# Designing a minibinder against a bacterial methyltransferase DNA-binding domain

The site on this target posed a problem of mixed chemistry. Its helices offered a tryptophan and several aliphatic side chains, while the loop alongside them carried acidic residues and backbone groups in need of polar partners. A binder had to cover the greasy surface without leaving the polar groups stranded. The target was a bacterial methylated-DNA-[protein]-cysteine S-methyltransferase DNA binding domain-containing protein, and the binder was a 78-residue minibinder.

Target sequence: MQGKVQQTEFYRKIVAVVCSIPPGRVASYGQVAALAGFPGYARHVSRVLRAVPDGDEVPWHRVLSAEGRVRIPHAAGAQVQRQLLLQEGVAVDGRRVDLKRFGWDPFAGK

Starting binder: QSISPLESLNVLMKAVKKKVKKGEFDYMTRSIIKFFIRQYEKNGQKELLQKLIDFLKSQGIEYRREGNKIFLKLIKRQ

Co-folded model of the target and the binder:
Amino acid sequence: MQGKVQQTEFYRKIVAVVCSIPPGRVASYGQVAALAGFPGYARHVSRVLRAVPDGDEVPWHRVLSAEGRVRIPHAAGAQVQRQLLLQEGVAVDGRRVDLKRFGWDPFAGK
Amino acid sequence: QSISPLESLNVLMKAVKKKVKKGEFDYMTRSIIKFFIRQYEKNGQKELLQKLIDFLKSQGIEYRREGNKIFLKLIKRQ
């Protein structure tokens, strides 16, 4: 029971952080994990994003690698992520987003 | 090195078929399909939309609308 409650809390906190990324900003997998209270758990963020229930909308397209790279297992998926970012005013240069320019700062404007 | 809308659809359909076969019909795959559906609707590309819907049905994937939300559900046969 406690293990499942902790796993559920991990998933909820990761999703909450990703949903907090504003349009036009991006975050790395590691940043998402750290902000959720689980530094070092970057590799688990993608697993959480794949487990989101149908009908919920989570802006997975705003989560990138630490290098700012668009890395998607589908060729069509990489194009979708790029298009969603471009629609939000995020410049995508080939496969890269400049995290210094477009990186999310959750402490700004609070 | 552009690819046509039909070529893009074929790439998507091949990838979805692989995901369904592996039991990996996850949220990101559903989100990618929804993006294509919305783009075809926005651009009036009815033939591409119908081809995608027919493909989803062939894979056991139910397509449903509730307002602006699109639901894609893999129907289990036991």

All structures were predicted, and each outcome came from comparing computed interfaces, so nothing here was measured.

In the starting model, the binder's helix 2 ran along the site. Its early residues met the target's R50, W60 and the loop from V52 to V58, and its later ones reached the target helix bearing A76 and V80. Binder helix 1 and strand 2 touched the edges. Each round mutated the best design so far and was compared with it.

## Round 1: F36Y

Binder F36, on helix 2, rested against the target's V80. If tested, F36Y was expected to come out about level with the starting design, and it was not kept. The tyrosine made the same contact with V80, and its hydroxyl found no steady partner, which probably left the interface much as it had been.

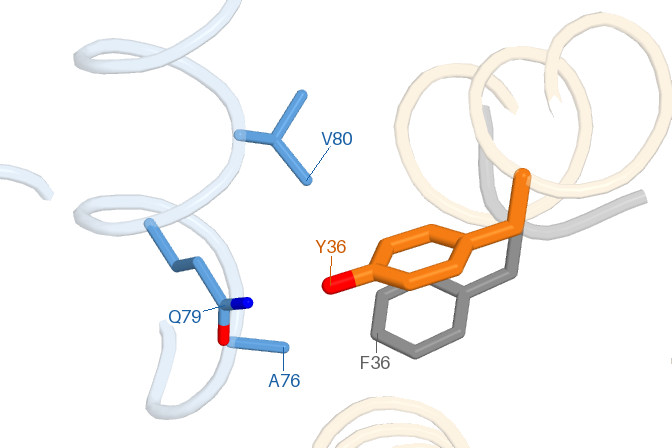
F36Y near target A76, Q79 and V80, with the old side chain in gray, the new one in orange and target residues in blue. Dashes in these pictures mark polar contacts in a single prediction; only those that persist from model to model count as bonds in the text.

## Round 2: L72S

Binder L72, on strand 2, made a backbone hydrogen bond to the target's D54. The predicted interaction was essentially unaffected by L72S, so the starting design stayed. Serine kept the bond, as might be expected of a contact made through the main chain. Binder Y27 lost its contact with target W60, at no evident cost.

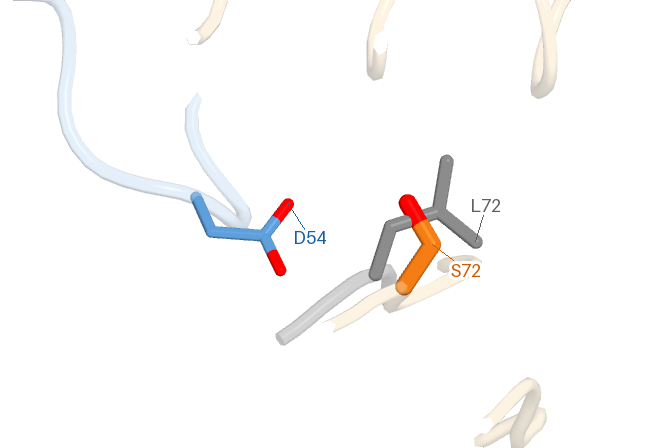
L72S shown with target D54.

## Round 3: M28I

Binder M28, early in helix 2, lay against the target's W60 and I72. For this binder, M28I was predicted to help binding greatly, and it became the best design so far.

The isoleucine kept W60 but exchanged target I72 for L49 and R50, while binder I32 lost touch with target H74. A shorter, branched side chain probably fitted the surface between L49 and W60 more snugly than flexible methionine.

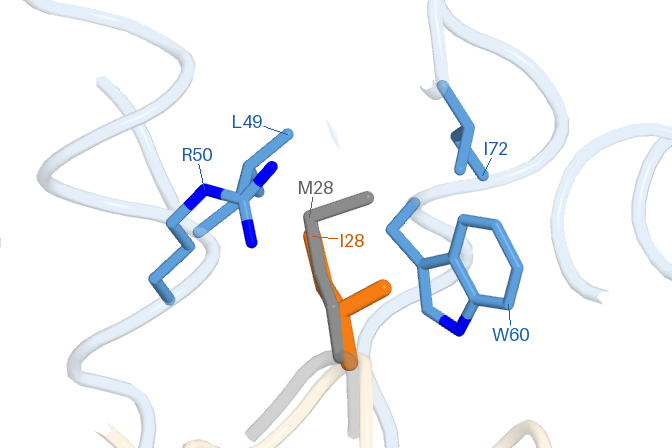
M28I among target L49, R50, W60 and I72.

## Round 4: I3L

Binder I3, in the N-terminal loop, only grazed the target's Q79. Against the target, the I3L variant was predicted to perform better than the best design so far, and it was carried forward with M28I. The leucine had no steady contact with the target, so the contacts did not explain the gain.

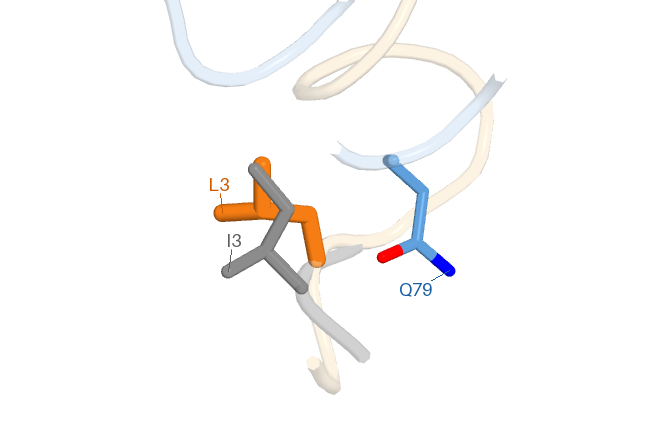
I3L shown with target Q79.

## Round 5: Y27L/S31N

Both positions lay on binder helix 2. Y27 touched the target's R50, V52, D56 and W60, shared a main-chain hydrogen bond with R50, and hydrogen-bonded to the backbone of D56 and V58. S31 sat against W60 and hydrogen-bonded to it. If tested, Y27L/S31N was expected to fall far behind the best design so far, and it was dropped.

L27 held only R50 and V52, having no hydroxyl for the loop backbone. N31 touched W60 without the hydrogen bond, and binder I32 lost W60 too. The missing polar contacts were a likely cause, though the blame could not be divided between the mutations.

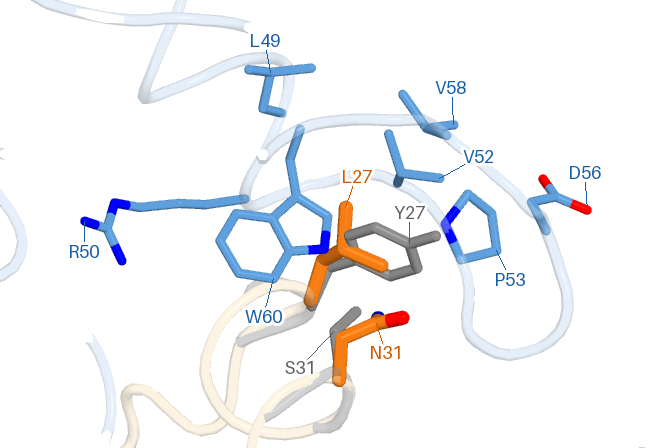
Y27L/S31N with target L49, R50, V52, P53, D56, V58 and W60.

## Round 6: S31I/F71S

Binder S31 hydrogen-bonded to the target's W60, and F71, on strand 2, leaned on target G55. The modelled interaction suffered badly with S31I/F71S, and the pair was discarded.

I31 still touched W60 but could not hydrogen-bond to it, and S71 only brushed D54. Binder Y27 lost its side-chain packing with D56 and W60, and L72 lost its bond to D54. A bulkier residue at 31 may have crowded Y27, but losing the ring at 71 could also have contributed.

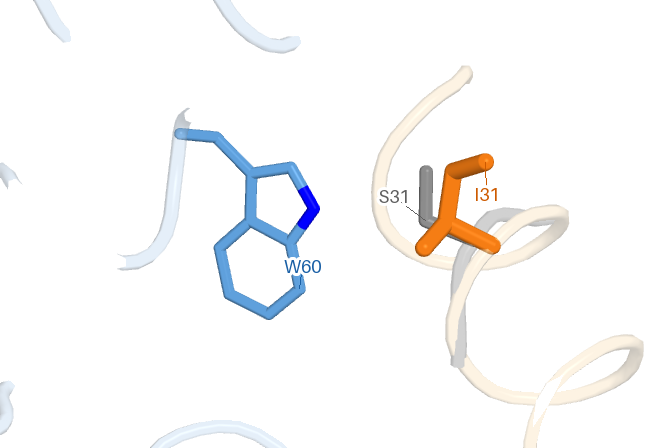
S31I beside target W60.

## Round 7: L12Y

Binder L12, on helix 1, touched the target's A76. For this binder, L12Y was predicted to hinder binding severely, and leucine was retained. The tyrosine still reached A76, but binder F36 no longer did. The large ring may have disturbed the way binder helices 1 and 2 sat together over that alanine.

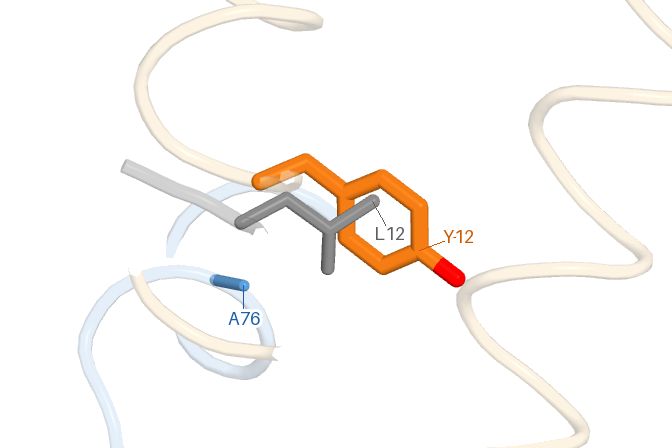
L12Y beside target A76.

## Round 8: V11S/F36Y

Binder V11, on helix 1, lay against the target's A75 and A76, while F36 covered A76 and V80. Against the target, the V11S/F36Y variant was predicted to outperform the best design so far, and both mutations joined I3L and M28I.

S11 and Y36 each hydrogen-bonded to the backbone of A76. Y36 also bonded to Q79 and kept the ring's contacts. Binder L3 now touched target A75 and made a backbone hydrogen bond to Q79. The hydroxyls probably satisfied polar groups that valine and phenylalanine could only cover. F36Y alone had been neutral in round 1, but on a different background, so neither mutation could take sole credit.

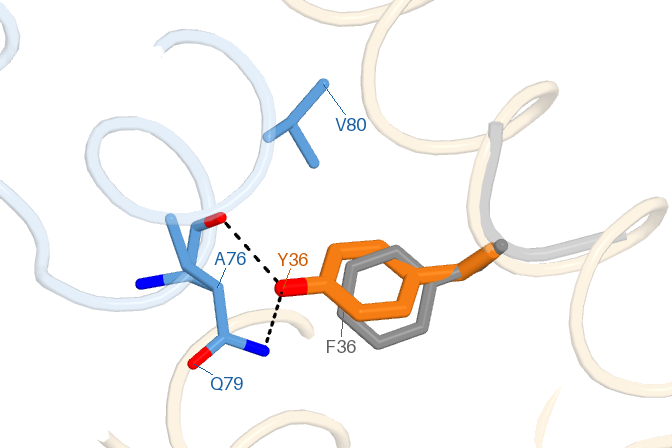
F36Y with target A76, Q79 and V80.

## Round 9: R30K

Binder R30, on helix 2, formed a salt bridge with the target's D54 and a hydrogen bond to the backbone of V52. If tested, R30K was expected to finish roughly level with the best design so far, and arginine stayed. Lysine remained against D54 but made neither polar contact. These presumably added little, perhaps because binder K34 also paired with D54.

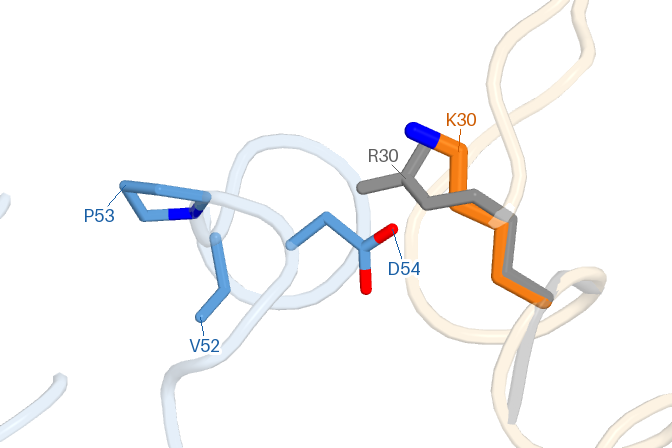
R30K with target V52, P53 and D54.

## Round 10: L3F

Binder L3 by now touched the target's A75 and made a backbone hydrogen bond to Q79. The predicted interaction suffered with L3F, which was not adopted. Phenylalanine held no steady contact with the target, although binder L12 settled against A76. The ring may have suited this edge less well than leucine, letting the N-terminal loop drift away.

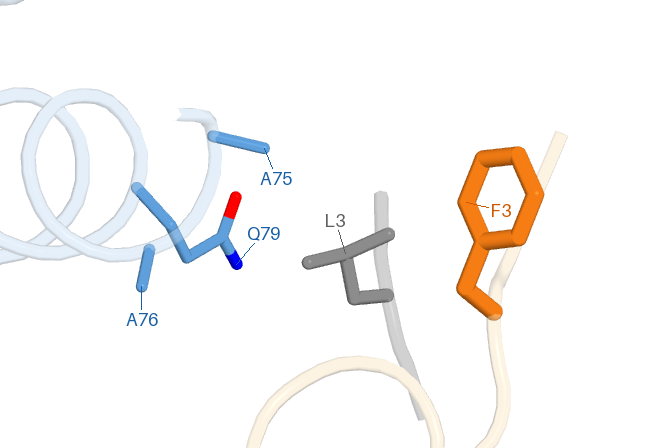
L3F near target A75, A76 and Q79.

## Round 11: F35K

Binder F35, on helix 2, spread across the target's V80, Q83 and L84. For this binder, F35K was computed to hinder binding greatly, and it was rejected.

Lysine reached V80 and L84 but not Q83. Binder L12 gained contact with A76, while L3 let go of A75 and Q79 and S11 lost its bond to A76. A slender, charged side chain was probably a poor cover for this largely nonpolar patch.

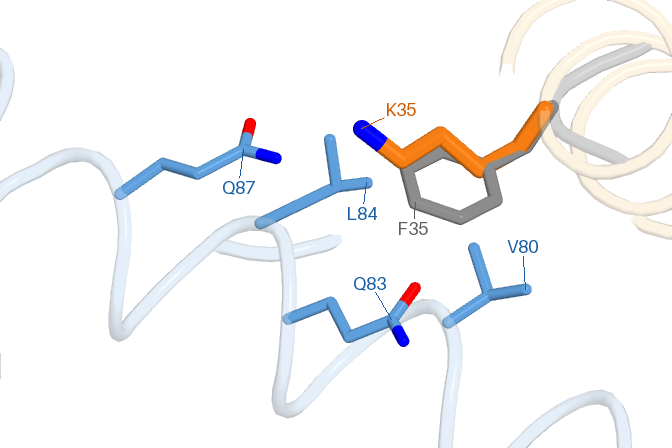
F35K with target V80, Q83, L84 and Q87.

## Round 12: I32Y

Binder I32, midway along helix 2, sat against the target's W60, G77 and V80. Against the target, the I32Y variant was predicted to perform far worse than the best design so far, and it was set aside.

Tyrosine kept those neighbors and added target I72 and H74, while binder L3 lost its bond to Q79. Touching more of the target did not mean fitting it better. The ring was probably the wrong shape for the space over G77.

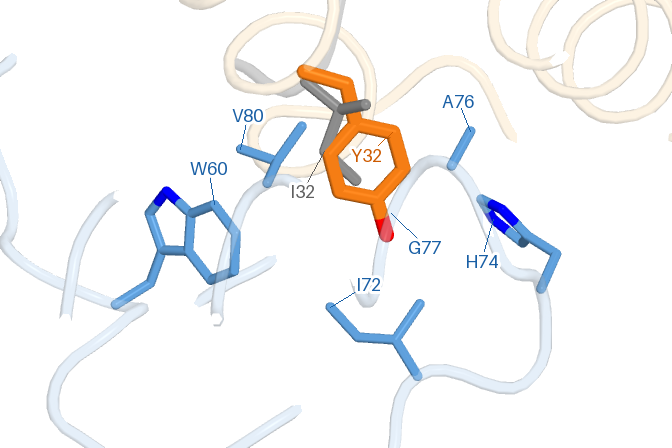
I32Y among target W60, I72, H74, A76, G77 and V80.

## Round 13: L12A

In the best design so far, binder L12 made only glancing contact with the target's A76. If tested, L12A was expected to trail that design by a wide margin, so it was not kept.

Alanine also just grazed A76, but L3 lost A75 and Q79, and S11 lost its hydrogen bond. New contacts of binder R38 with target E57 and binder F71 with target G55 did not compensate. With both a larger and a smaller residue disfavored, leucine seemed to act as a spacer that positioned helix 1.

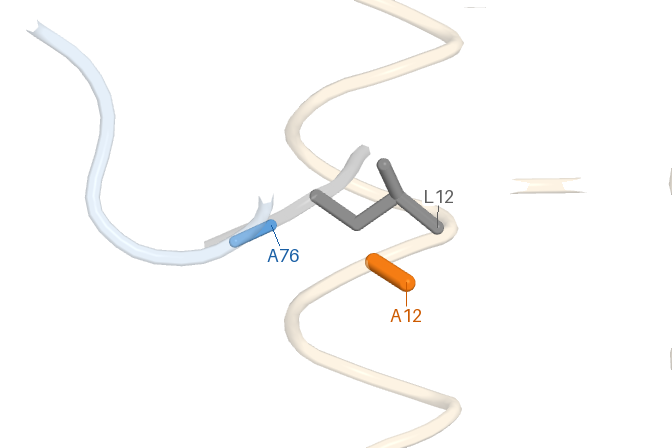
L12A beside target A76.

## Round 14: L12F

The same binder leucine, lightly touching target A76, was next changed to phenylalanine. The modelled interaction suffered heavily with L12F, and leucine again stayed.

The ring pressed on A76, but the same L3 and S11 contacts disappeared, and binder K19 came close to the like-charged target R50. Since phenylalanine fared poorly too, the trouble with tyrosine was probably more its ring than its hydroxyl.

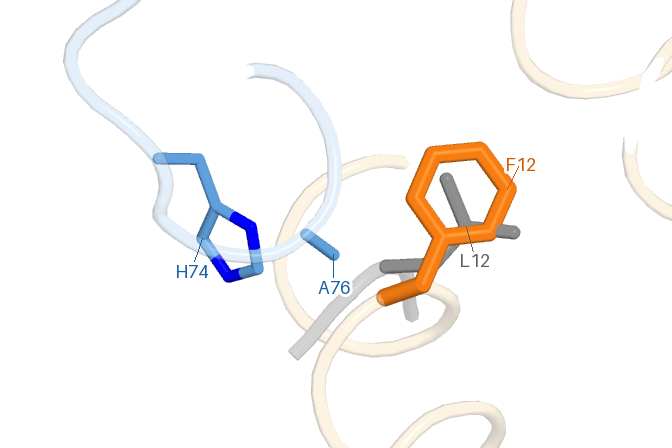
L12F near target H74 and A76.

## Round 15: S31P

Binder S31, nestled against the target's W60 and hydrogen-bonded to it, was this time mutated alone. For this binder, S31P was predicted to weaken binding sharply, and it was dropped.

Proline touched W60 without the bond. Binder Y27 lost V52 and its hydrogen bonds to R50 and D56, and new contacts of binder L3 and S8 with Q79 and of I32 with H74 did not make up for this. Proline probably distorted helix 2, so the hydroxyl's own worth remained uncertain, although every replacement at 31 had lost the W60 bond.

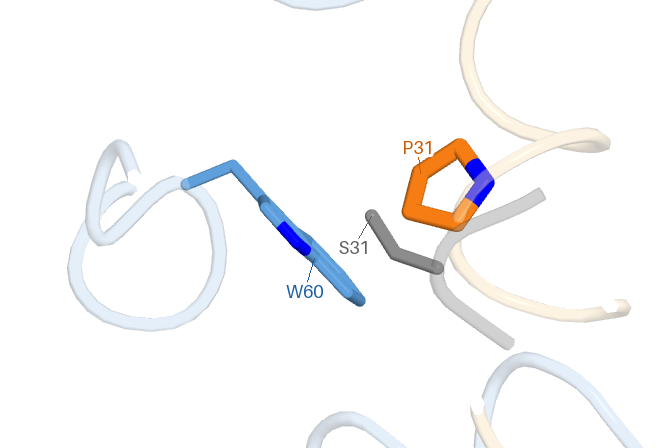
S31P beside target W60.

## Round 16: Y27M/L72N

Binder Y27 lay among the target's R50, V52, D56 and W60 and hydrogen-bonded to the backbone of R50, D56 and V58. L72 only brushed D54. Against the target, the Y27M/L72N variant was predicted to perform worse than the best design so far, and it was not carried forward.

M27 touched L49, R50, V52 and W60 and kept the main-chain bond, but lost the bonds to D56 and V58. Binder I28 lost L49, and N72 made a backbone bond to D54. As position 72 had tolerated serine, the missing tyrosine was the likelier cause, though it was not isolated.

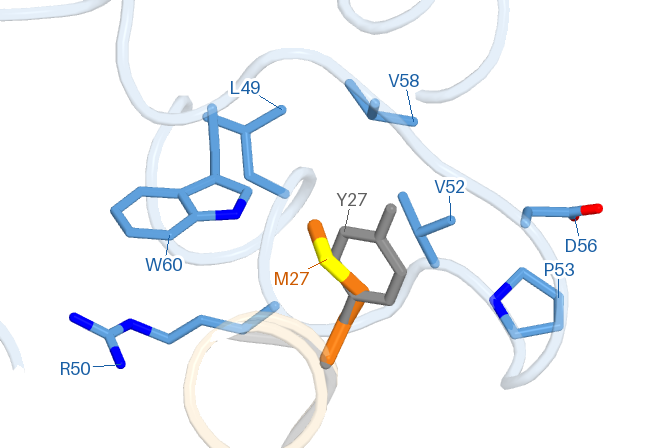
Y27M with target L49, R50, V52, P53, D56, V58 and W60.

## Round 17: I32L

Binder I32, in contact with the target's W60, G77 and V80, was exchanged for its isomer. If tested, I32L was expected to come out behind the best design so far, and isoleucine remained.

Leucine touched the same residues, but binder S31 lost its hydrogen bond to W60 and binder K19 approached target R50. Moving the branch point may have shifted the helix, suggesting that shape mattered here as well as size.

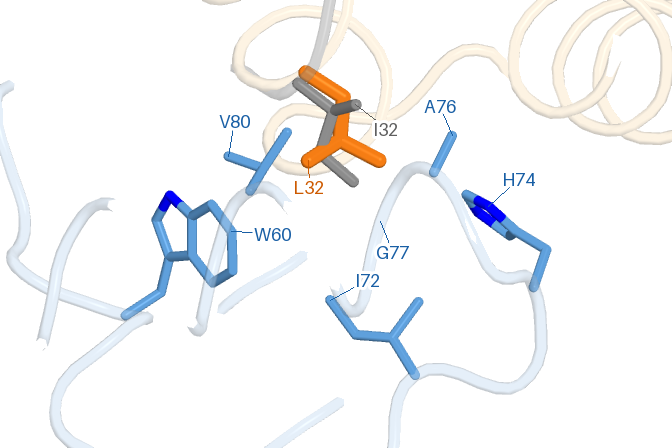
I32L among target W60, I72, H74, A76, G77 and V80.

## Round 18: I28P/I32H

Binder I28 lay against the target's L49, R50 and W60, and I32 against W60, G77 and V80. The predicted interaction suffered greatly with I28P/I32H, and both isoleucines were retained.

P28 kept only R50, while H32 held the old contacts and added target I72. Binder Y27 lost its bond to D56, and S8 gained one to Q79. Uncovering nonpolar surface at 28 and placing a polar ring at 32 were both plausible causes.

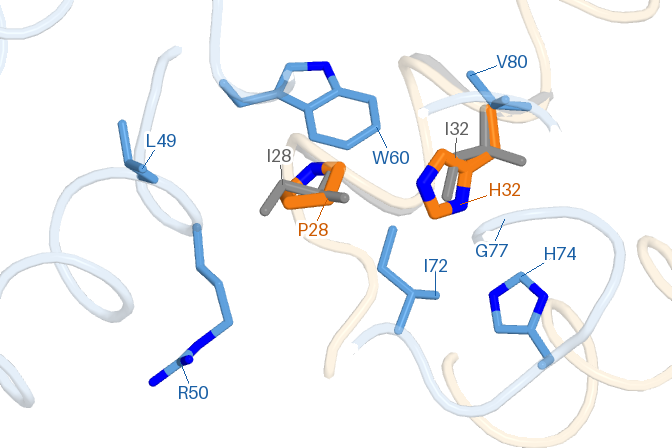
I28P/I32H with target L49, R50, W60, I72, H74, G77 and V80.

## Round 19: D26Y

Binder D26, in the loop just before helix 2, rested against the target's R50. For this binder, D26Y was predicted to hinder binding strongly, and it was rejected.

Tyrosine still touched R50, but binder I28 no longer did, and S8 gained a hydrogen bond to Q79. Aspartate may have capped the start of the helix or offered a favorable charge near the arginine, though no salt bridge was seen.

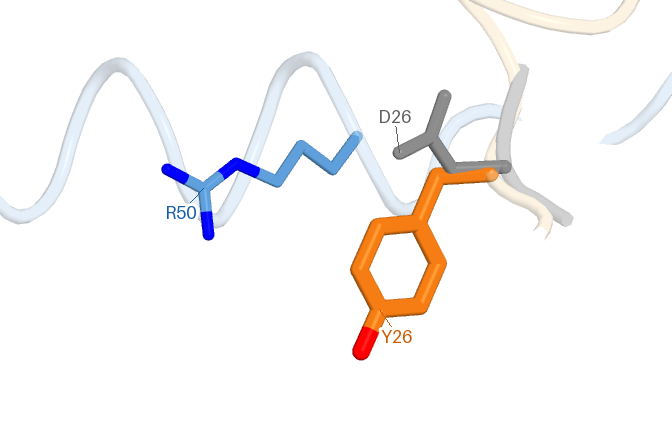
D26Y beside target R50.

## The best design: I3L/V11S/M28I/F36Y

The design from round 8 was the best overall. It had a confidently modelled interface and was predicted to bind far better than the starting binder.

Final binder: QSLSPLESLNSLMKAVKKKVKKGEFDYITRSIIKFYIRQYEKNGQKELLQKLIDFLKSQGIEYRREGNKIFLKLIKRQ

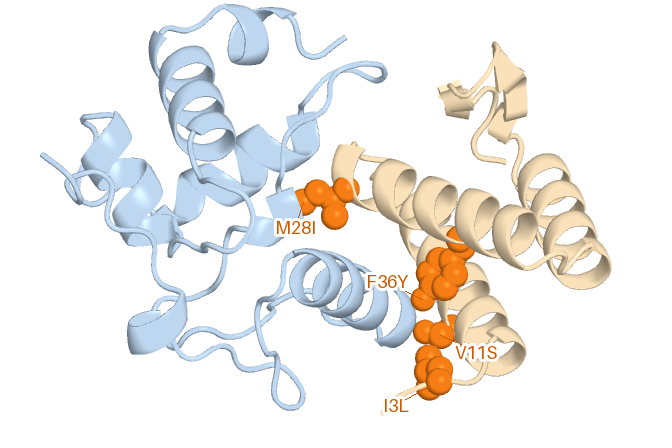
The whole final complex, with the target in pale blue, the binder in pale orange and the side chains that differ from the start as orange spheres.

## What the predictions favored at this site

Binder helix 2 carried most of the interface. The predictions favored isoleucine at 28 against target L49, R50 and W60, isoleucine at 32 over W60, G77 and V80, and phenylalanine at 35 across V80, Q83 and L84. They favored aspartate at 26 beside R50 and a small serine at 31 that could hydrogen-bond to W60. Tyrosine at 27, bonding to the target's loop backbone, also appeared important, although it was only replaced in double mutants.

At the other end of the site, they favored the hydroxyls of binder S11 and Y36 together at the backbone of target A76, with leucines at binder positions 3 and 12. Position 72 accepted serine and position 30 accepted lysine with little predicted change.

The changes to avoid were proline at 31, lysine at 35, tyrosine at 26, rings at 3, 12 or 32, alanine at 12, and even leucine at 32. Overall, the models favored closely fitted nonpolar side chains flanked by well-placed hydroxyls, and extra bulk did not help even when it reached more of the target.